# Side-chain choices in a minibinder against galactoside O-acetyltransferase

The target is galactoside O-acetyltransferase from Desulfovibrio: MGPLSRLRSAWEELWIACFAWIPTPLGLALRWLAWRWLFARCGSVRFGTGLGFVGCRHMRLGDAVRLGRGCIITAGDGELVLGDRVSISPYAHVAADGGRIVMGRHVAVGPGTVLRAANHCFSRHDVPILQQGHHPGEIVIGDDVWIGANCVITPDVRIGRGAVVGAGAVVTRDVPPFTIVGGVPARPIGHRGRSRCPSRP

The starting design is a minibinder of 84 residues: GPEEVERRRKRRLRVVAQIEREFDEELAANPGKPREVFLLFFLAILVELLAFFEQDPGDEEFDEIMIDFDRLYERMAAKMRAAQ

Computed backbone of the complex, before any changes:
């Protein structure tokens, strides 16, 4: 890592820090105006207080996006795409480092939820895990998905359009469209849009 | 209520149009200073955003405010770059 790259990183961190703690409504206006140029794309984003970012130039943020207080959102050398009207609740951790995370439109992510796009390699026994690097991975979330509080979404998971992930779930496998999953590991527990017709008198 | 939200929307659109007209005029009047004109109107956007946010808009109205001013900002920035 060269001196110029370290200086740029330090300046970016300071710039983010300068506006991160300013309370609403002044803070909302200032963060949007001051931060929008850092990203590969940045629409009309509501930036909450205390946000942390790494790799903004690899992030594409749509319109009417909401990033809640205290979220840590990192792309590093990976890629992050948030569609229009994505809402990420406070203290979520969205880590696209070493991989890719793509969310469609109208996605809601509950508080404290963690998404990680890459895992450490661990197949070698002669080197500490922290020195083995990462496998690239991908998380793809379709439109109109609701992910509850304190969930974990692991790499290489596709969550289909309209799915619901119950609070506290650990999602390690794909979730079909309009499916409600829950538990650790997450399993199907229901479906959206089905009504028990009808009248049971 | 919904009538008040609609009145605020109409006022907001008038404010956006007024800022853009004044920006165009000031940019034309100061051909050697496009960045300085942009900075002045960047501050005007900040002032107006604060004024509309102080009305405690609901989530949908807040998003509409942000979108309208985002589009204004983009148009102003493009005009500033063309003037350099």
């Amino acid at each position: 890592m060269g001196p110029l790259s370290r200086l740029r990183s330090a300046w970016e961190e300071l710039w983010i820090a300068c506006f991160a703690w300013i309370p609403t409504p002044l803070g909302l206006a200032l963060r949007w105006l001051a931060w929008r140029w850092l990203f590969a794309r940045c629409g009309s984003v509501r930036f909450g207080t205390g946000l942390g970012f790494v790799g903004c130039r690899h992030m594409r943020l749509g319109d009417a996006v909401r990033l809640g207080r205290g979220c840590i959102i990192t792309a590093g050398d990976g890629e992050l795409v948030l569609g229009d009207r994505v809402s990420i609740s406070p203290y979520a951790h969205v880590a696209a480092d070493g991989g890719r995370i793509v969310m469609g439109r109208h996605v809601a992510v509950g508080p404290g939820t963690v998404l990680r796009a890459a895992n450490h390699c661990f197949s070698r026994h002669d080197v500490p895990i922290l020195q083995q690097g990462h496998h690239p991975g991908e998380i793809v979330i379709g439109d109109d998905v609701w992910i509850g509080a304190n969930c974990v979404i692991t790499p290489d998971v596709r969550i289909g359009r309209g799915a619901v992930v119950g609070a506290g779930a650990v999602v390690t496998r794909d979730v079909p469209p309009f499916t409600i999953v829950g538990g650790v590991p997450a399993r199907p527990i229901g479906h959206r849009g089905r009504s028990r017709c009808p009248s049971r008198p | 209520g919904p009538e008040e939200v609609e009145r605020r929307r109409k006022r907001r659109l008038r404010v956006v149009a007024q800022i853009e007209r004044e920006f165009d005029e000031e940019l034309a009047a100061n051909p050697g200073k496009p960045r300085e004109v942009f900075l002045l109107f960047f501050l005007a956007i900040l002032v107006e955003l604060l004024a509309f946010f102080e009305q405690d808009p609901g989530d949908e109205e807040f998003d509409e405010i942000m979108i309208d001013f985002d589009r204004l900002y983009e148009r102003m920035a493009a005009k500033m770059r063309a003037a350099q």

The site has two parts. A helical stretch of the target offers a hydrophobic surface made of Pro25, Leu26, Leu28, Ala29, Leu30, Trp32 and Leu33, with Arg36 at its end. Beside it, strands and loops present the basic Arg46, Arg66 and Arg85 and the acidic Asp63. Helix 2 of the binder lies along the hydrophobic surface, while helix 3 spans both parts.

All structures and binding outcomes here are computed predictions, not experimental measurements. Each design is a mutation of the incumbent, the best design so far, and is compared with it.

## 1. D70S

Asp70, on binder helix 3, rests against the target's Trp32 and Gly43 and forms a salt bridge with Arg36, but also lies near the like-charged target Asp63. With serine, predicted affinity falls. The model cannot place this variant reliably, so its contacts are unknown. Losing the salt bridge probably costs more than easing the repulsion gains.

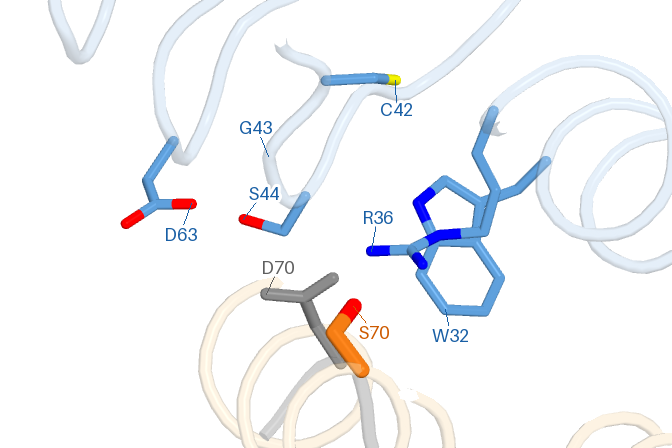
D70S, with the old side chain gray, the new one orange, and target residues including Trp32, Arg36 and Asp63 blue. In every panel, a dashed line is a polar contact in that particular model; a bond that most other predictions lack is treated as absent in the text.

## 2. Y73R

One turn along helix 3, Tyr73 leans on the target's Arg36. The arginine variant is disfavored by the calculation and has no dependable binding geometry. A likely reason is that it puts a positive charge beside Arg36, where a neutral ring could pack without repulsion.

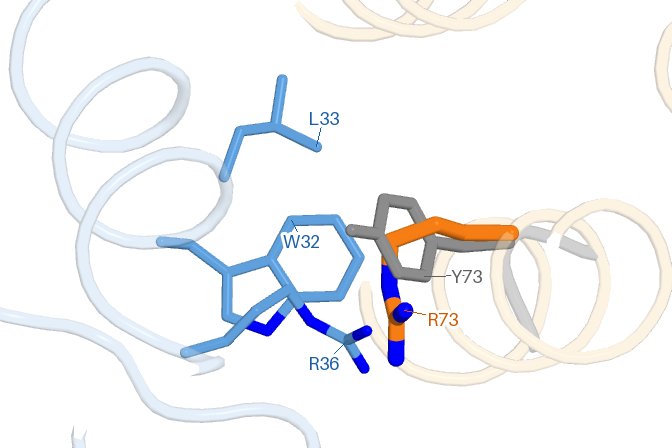
Y73R, overlaid on the earlier design's pose, with target Trp32, Leu33 and Arg36.

## 3. F53K

Phe53, on binder helix 2, covers the target's Pro25 and Ala29. Lysine here makes a poorer predicted binder, and its placement on the target is uncertain. Neither target side chain can pair with a charge, so partly burying the lysine would presumably strip away water without compensation.

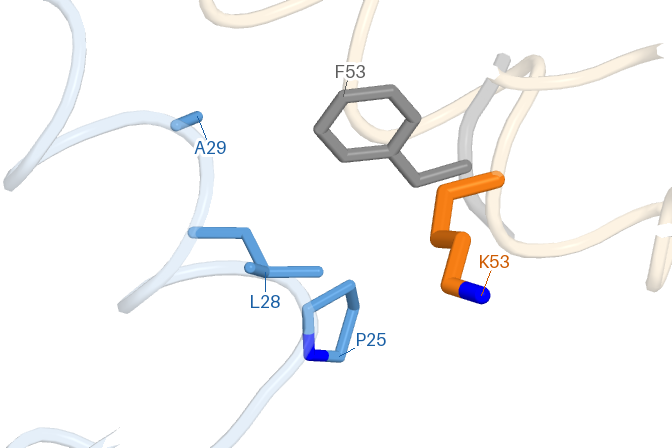
F53K beside target Pro25, Leu28 and Ala29.

## 4. L46F

Leu46 of helix 2 sits against the target's Leu30 and Leu33. Phenylalanine is predicted to be tolerated, with no real gain, and the starting design remains the incumbent. The ring keeps those partners and also reaches target Leu26 and Ala29, while binder Leu49 loses touch with Ala29. The added bulk seems to redistribute the packing without improving it.

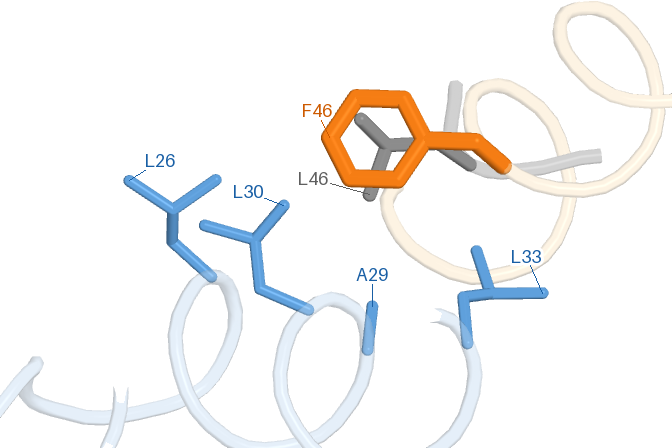
L46F among target Leu26, Ala29, Leu30 and Leu33.

## 5. F53L

The binder's Phe53, over target Pro25 and Ala29, now becomes leucine. Predicted affinity rises, and F53L enters the incumbent. Leucine only grazes the target's Pro25, Leu28 and Ala29, so the contacts alone do not explain the gain. Read alongside F53K, the result suggests that this position suits a nonpolar side chain less bulky than a phenyl ring.

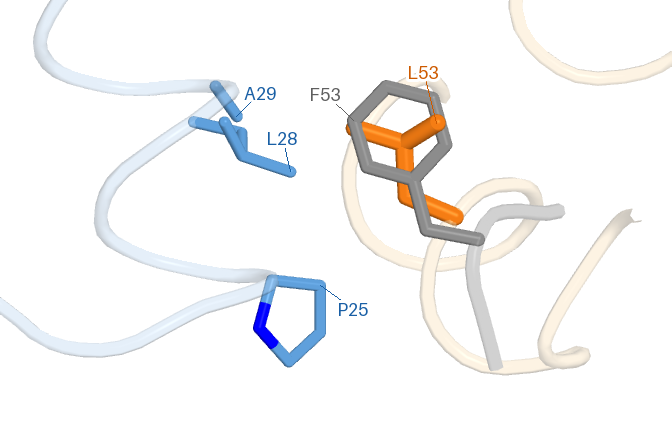
F53L beside target Pro25, Leu28 and Ala29.

## 6. F69I

In the incumbent, Phe69 of helix 3 lies against the target's Trp32. Isoleucine is predicted to be severely damaging, and no trustworthy complex emerges. Both side chains are hydrophobic, so shape is the likely issue: the shorter, beta-branched isoleucine lacks a flat face to offer the tryptophan.

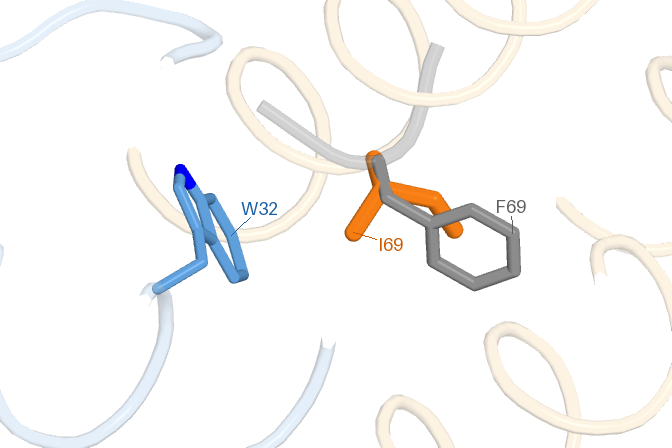
F69I with target Trp32.

## 7. L46Y

The binder's Leu46 now contacts target Ala29, Leu30 and Leu33. With tyrosine, the design is less likely to bind, by the model, which finds no convincing way to seat it. Since phenylalanine is tolerated, though in a slightly different background, suspicion falls on the hydroxyl group. These nonpolar target side chains offer it no hydrogen bond.

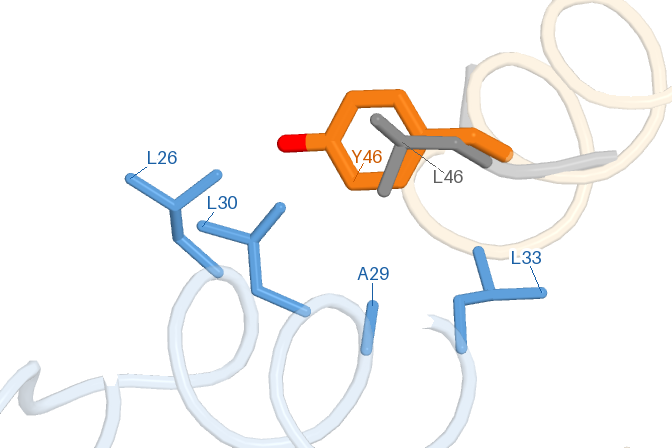
L46Y among target Leu26, Ala29, Leu30 and Leu33.

## 8. L50T

Leu50, on helix 2, touches the target's Pro25 and Leu26. Threonine is favored by the calculation and is carried forward with F53L. It stays against Leu26, and the binder's Leu53 now settles onto Pro25. A shorter side chain may let its neighbor one turn away come closer to the target.

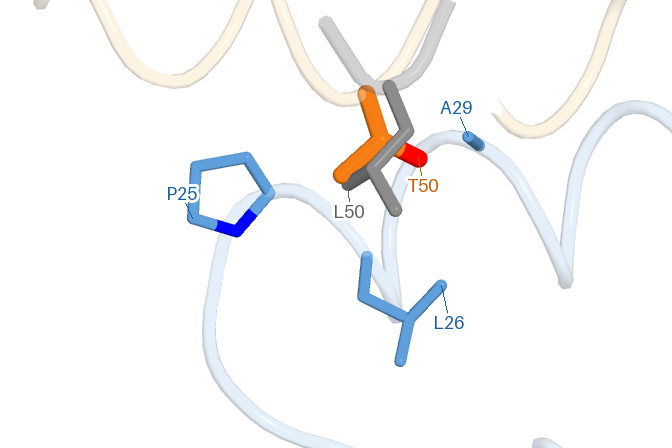
L50T with target Pro25, Leu26 and Ala29.

## 9. F62A

Phe62 of helix 3 meets the target's Leu28 and Arg46, where the hydrophobic and charged parts of the site join. With alanine, predicted affinity rises sharply, and F62A joins the incumbent.

Ala62 still touches Arg46, and the surrounding contacts rearrange. Binder Leu53 takes up the packing on Leu28, binder Asp63 gains a salt bridge to Arg46, and the backbone hydrogen bond involving binder Asp59 moves from target Arg66 to Arg46. The rigid ring plausibly obstructs these interactions. A residue can make contacts of its own and still hinder its neighbors.

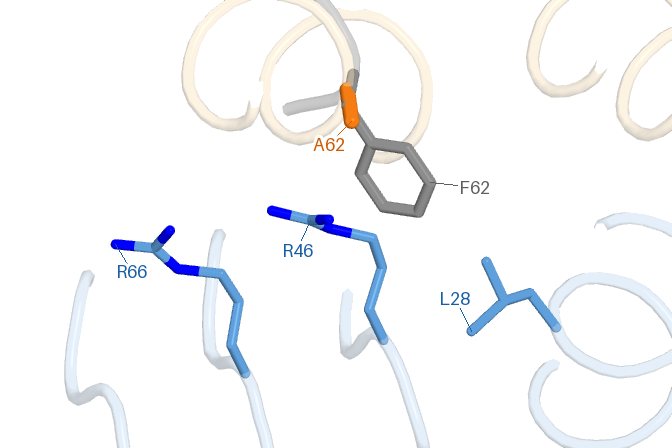
F62A with target Leu28, Arg46 and Arg66.

## 10. D70K

This mutation reverses the charge of binder Asp70, which pairs with target Arg36, touches Trp32, Gly43 and Ser44, and sits near target Asp63. The result is a far poorer predicted binder. Lysine keeps the packing and forms a salt bridge with target Asp63, but it loses Arg36 and approaches the positive target Arg41. Together with D70S, this suggests that the pairing with Arg36 matters more than accommodating the nearby acid.

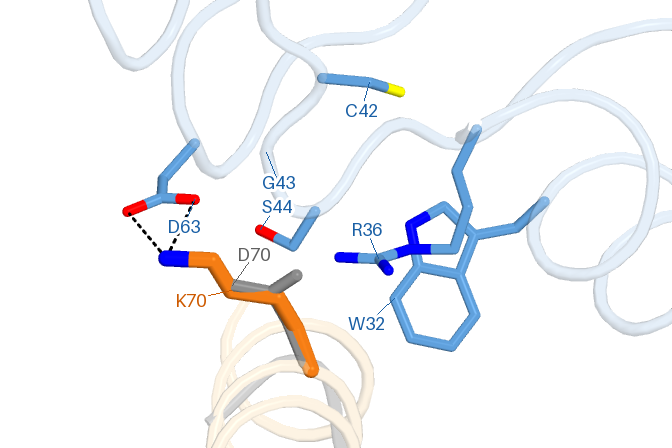
D70K with target residues including Trp32, Arg36, Ser44 and Asp63.

## 11. E54D

Glu54 of helix 2 rests on the target's Pro25. Shortening it to aspartate leaves predicted affinity about level, so the incumbent stands. The Pro25 contact persists; elsewhere, binder Tyr73 gains target Trp32 and binder Phe42 loses target Leu33. The length of this acid appears to matter little.

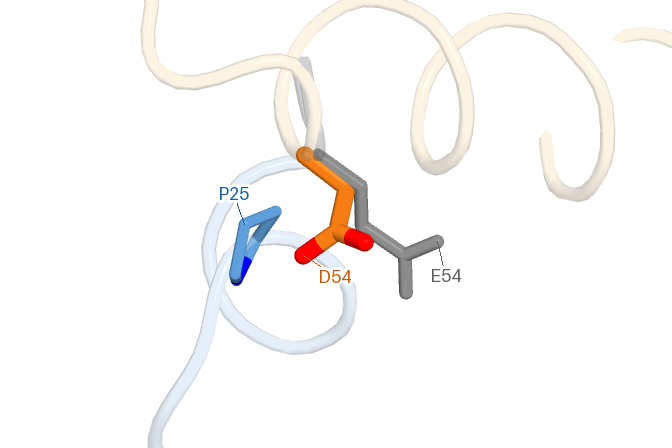
E54D next to target Pro25.

## 12. E74Q

Glu74, on helix 3, forms a salt bridge with the target's Arg36. The calculation neither favors nor disfavors glutamine, and glutamate stays. Gln74 makes no lasting contact with the target, so this bridge looks dispensable, perhaps because binder Asp70 already engages the same arginine.

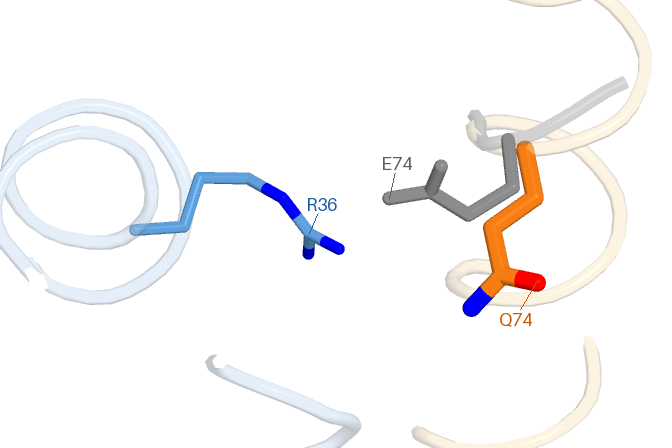
E74Q next to target Arg36.

## 13. E54I

The binder's Glu54, against target Pro25, is exchanged for a hydrophobic residue. The design is about as likely to bind as the incumbent, by the model, and is not kept. Isoleucine also touches Pro25, while binder Phe42 again loses target Leu33. This position seems largely indifferent to charge.

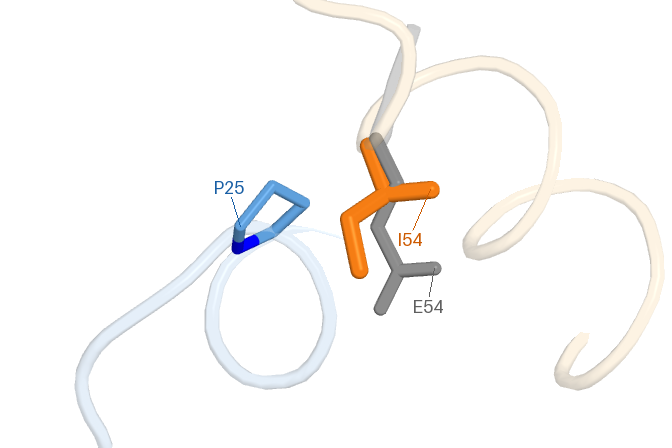
E54I next to target Pro25.

## 14. F42L

Phe42 of helix 2 lies against the target's Leu33. Leucine is predicted to be advantageous and becomes part of the incumbent. It merely brushes Leu33, so added contact does not account for the gain. As at position 53, a smaller nonpolar side chain may let the helix sit more comfortably.

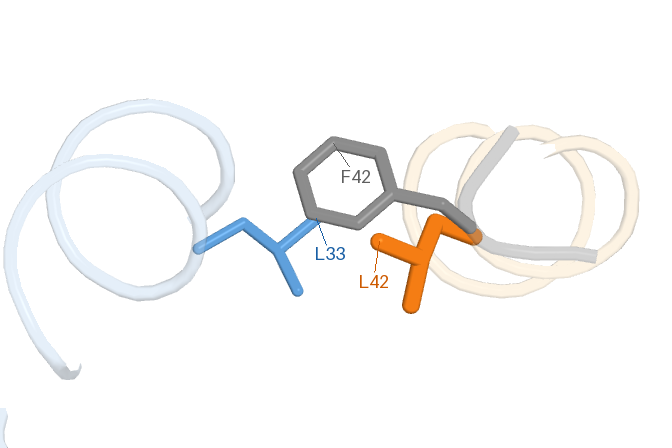
F42L with target Leu33.

## 15. Y73N

Binder Tyr73 now lies across the target's Leu33 and Arg36. Predicted affinity falls when asparagine replaces it. The short amide makes only glancing contact with target Trp32 and Arg36. With arginine also disfavored here, the likely requirement is the broad, uncharged surface of the ring.

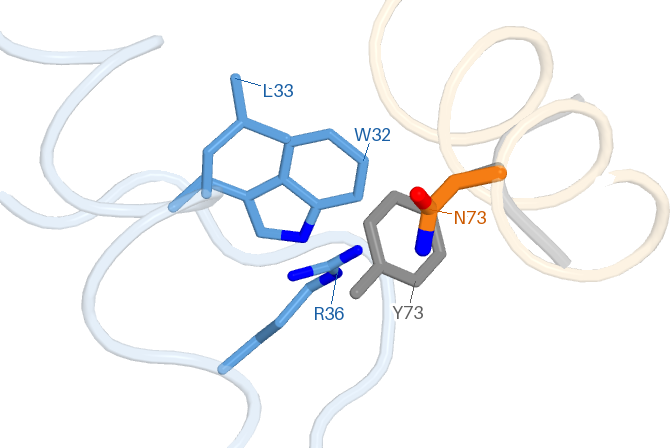
Y73N with target Trp32, Leu33 and Arg36.

## 16. A62M

Ala62 of helix 3 touches the target's Arg46. Methionine is predicted to be tolerated but brings no advantage, so alanine remains. Met62 keeps the Arg46 contact, and binder Asp70 picks up target Gly43. Because a long, flexible side chain fits, the trouble with phenylalanine is probably its rigid shape more than size alone.

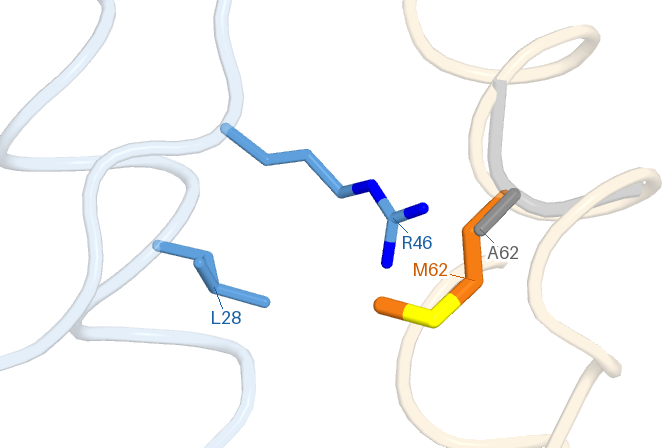
A62M with target Leu28 and Arg46.

## The best design

The best design in the series carries F42L, L50T, F53L and F62A. It is a far better predicted binder than the start, and its interface is modelled with confidence.

Its sequence is: GPEEVERRRKRRLRVVAQIEREFDEELAANPGKPREVFLLFLLAILVELTAFLEQDPGDEEADEIMIDFDRLYERMAAKMRAAQ

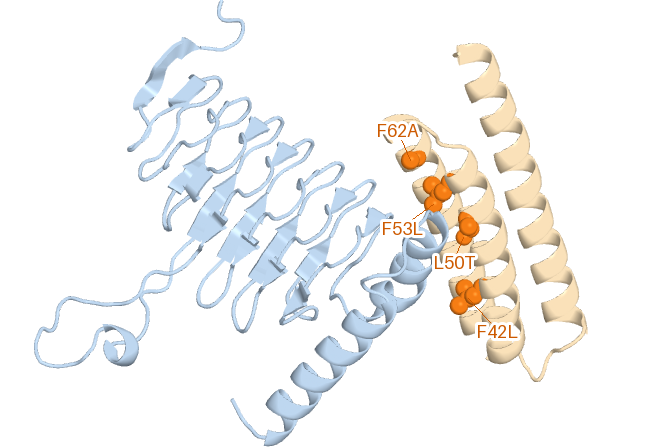
The final complex, with the target pale blue, the binder pale orange, and side chains that differ from the start as orange spheres.

## What this target wants from a binder

On helix 2, the predictions favor uncharged side chains of moderate size against the target's hydrophobic stretch from Pro25 to Leu33. Binder Ile45, Leu46, Leu49, Thr50 and Leu53 supply this packing. Leucine is preferred to phenylalanine at 42 and 53, and threonine to leucine at 50. Position 46 accepts leucine or phenylalanine, and 54 accepts either acid or isoleucine.

On helix 3, they favor aromatic rings at 69 and 73, against target Trp32, Leu33 and Arg36, and an acid at 70 to pair with Arg36. The charge at 74 appears optional. Position 62, beside target Arg46, does best with a small or flexible side chain. Binder Asp59, Asp63 and Glu64 complement the basic patch of Arg46, Arg66 and Arg85, and binder Met66 spans Trp32 and Arg46, although no mutation tests these positions.

The predictions argue against lysine at 53, tyrosine at 46 and phenylalanine at 62, and against giving up the acid at 70 or the ring at 69 or 73.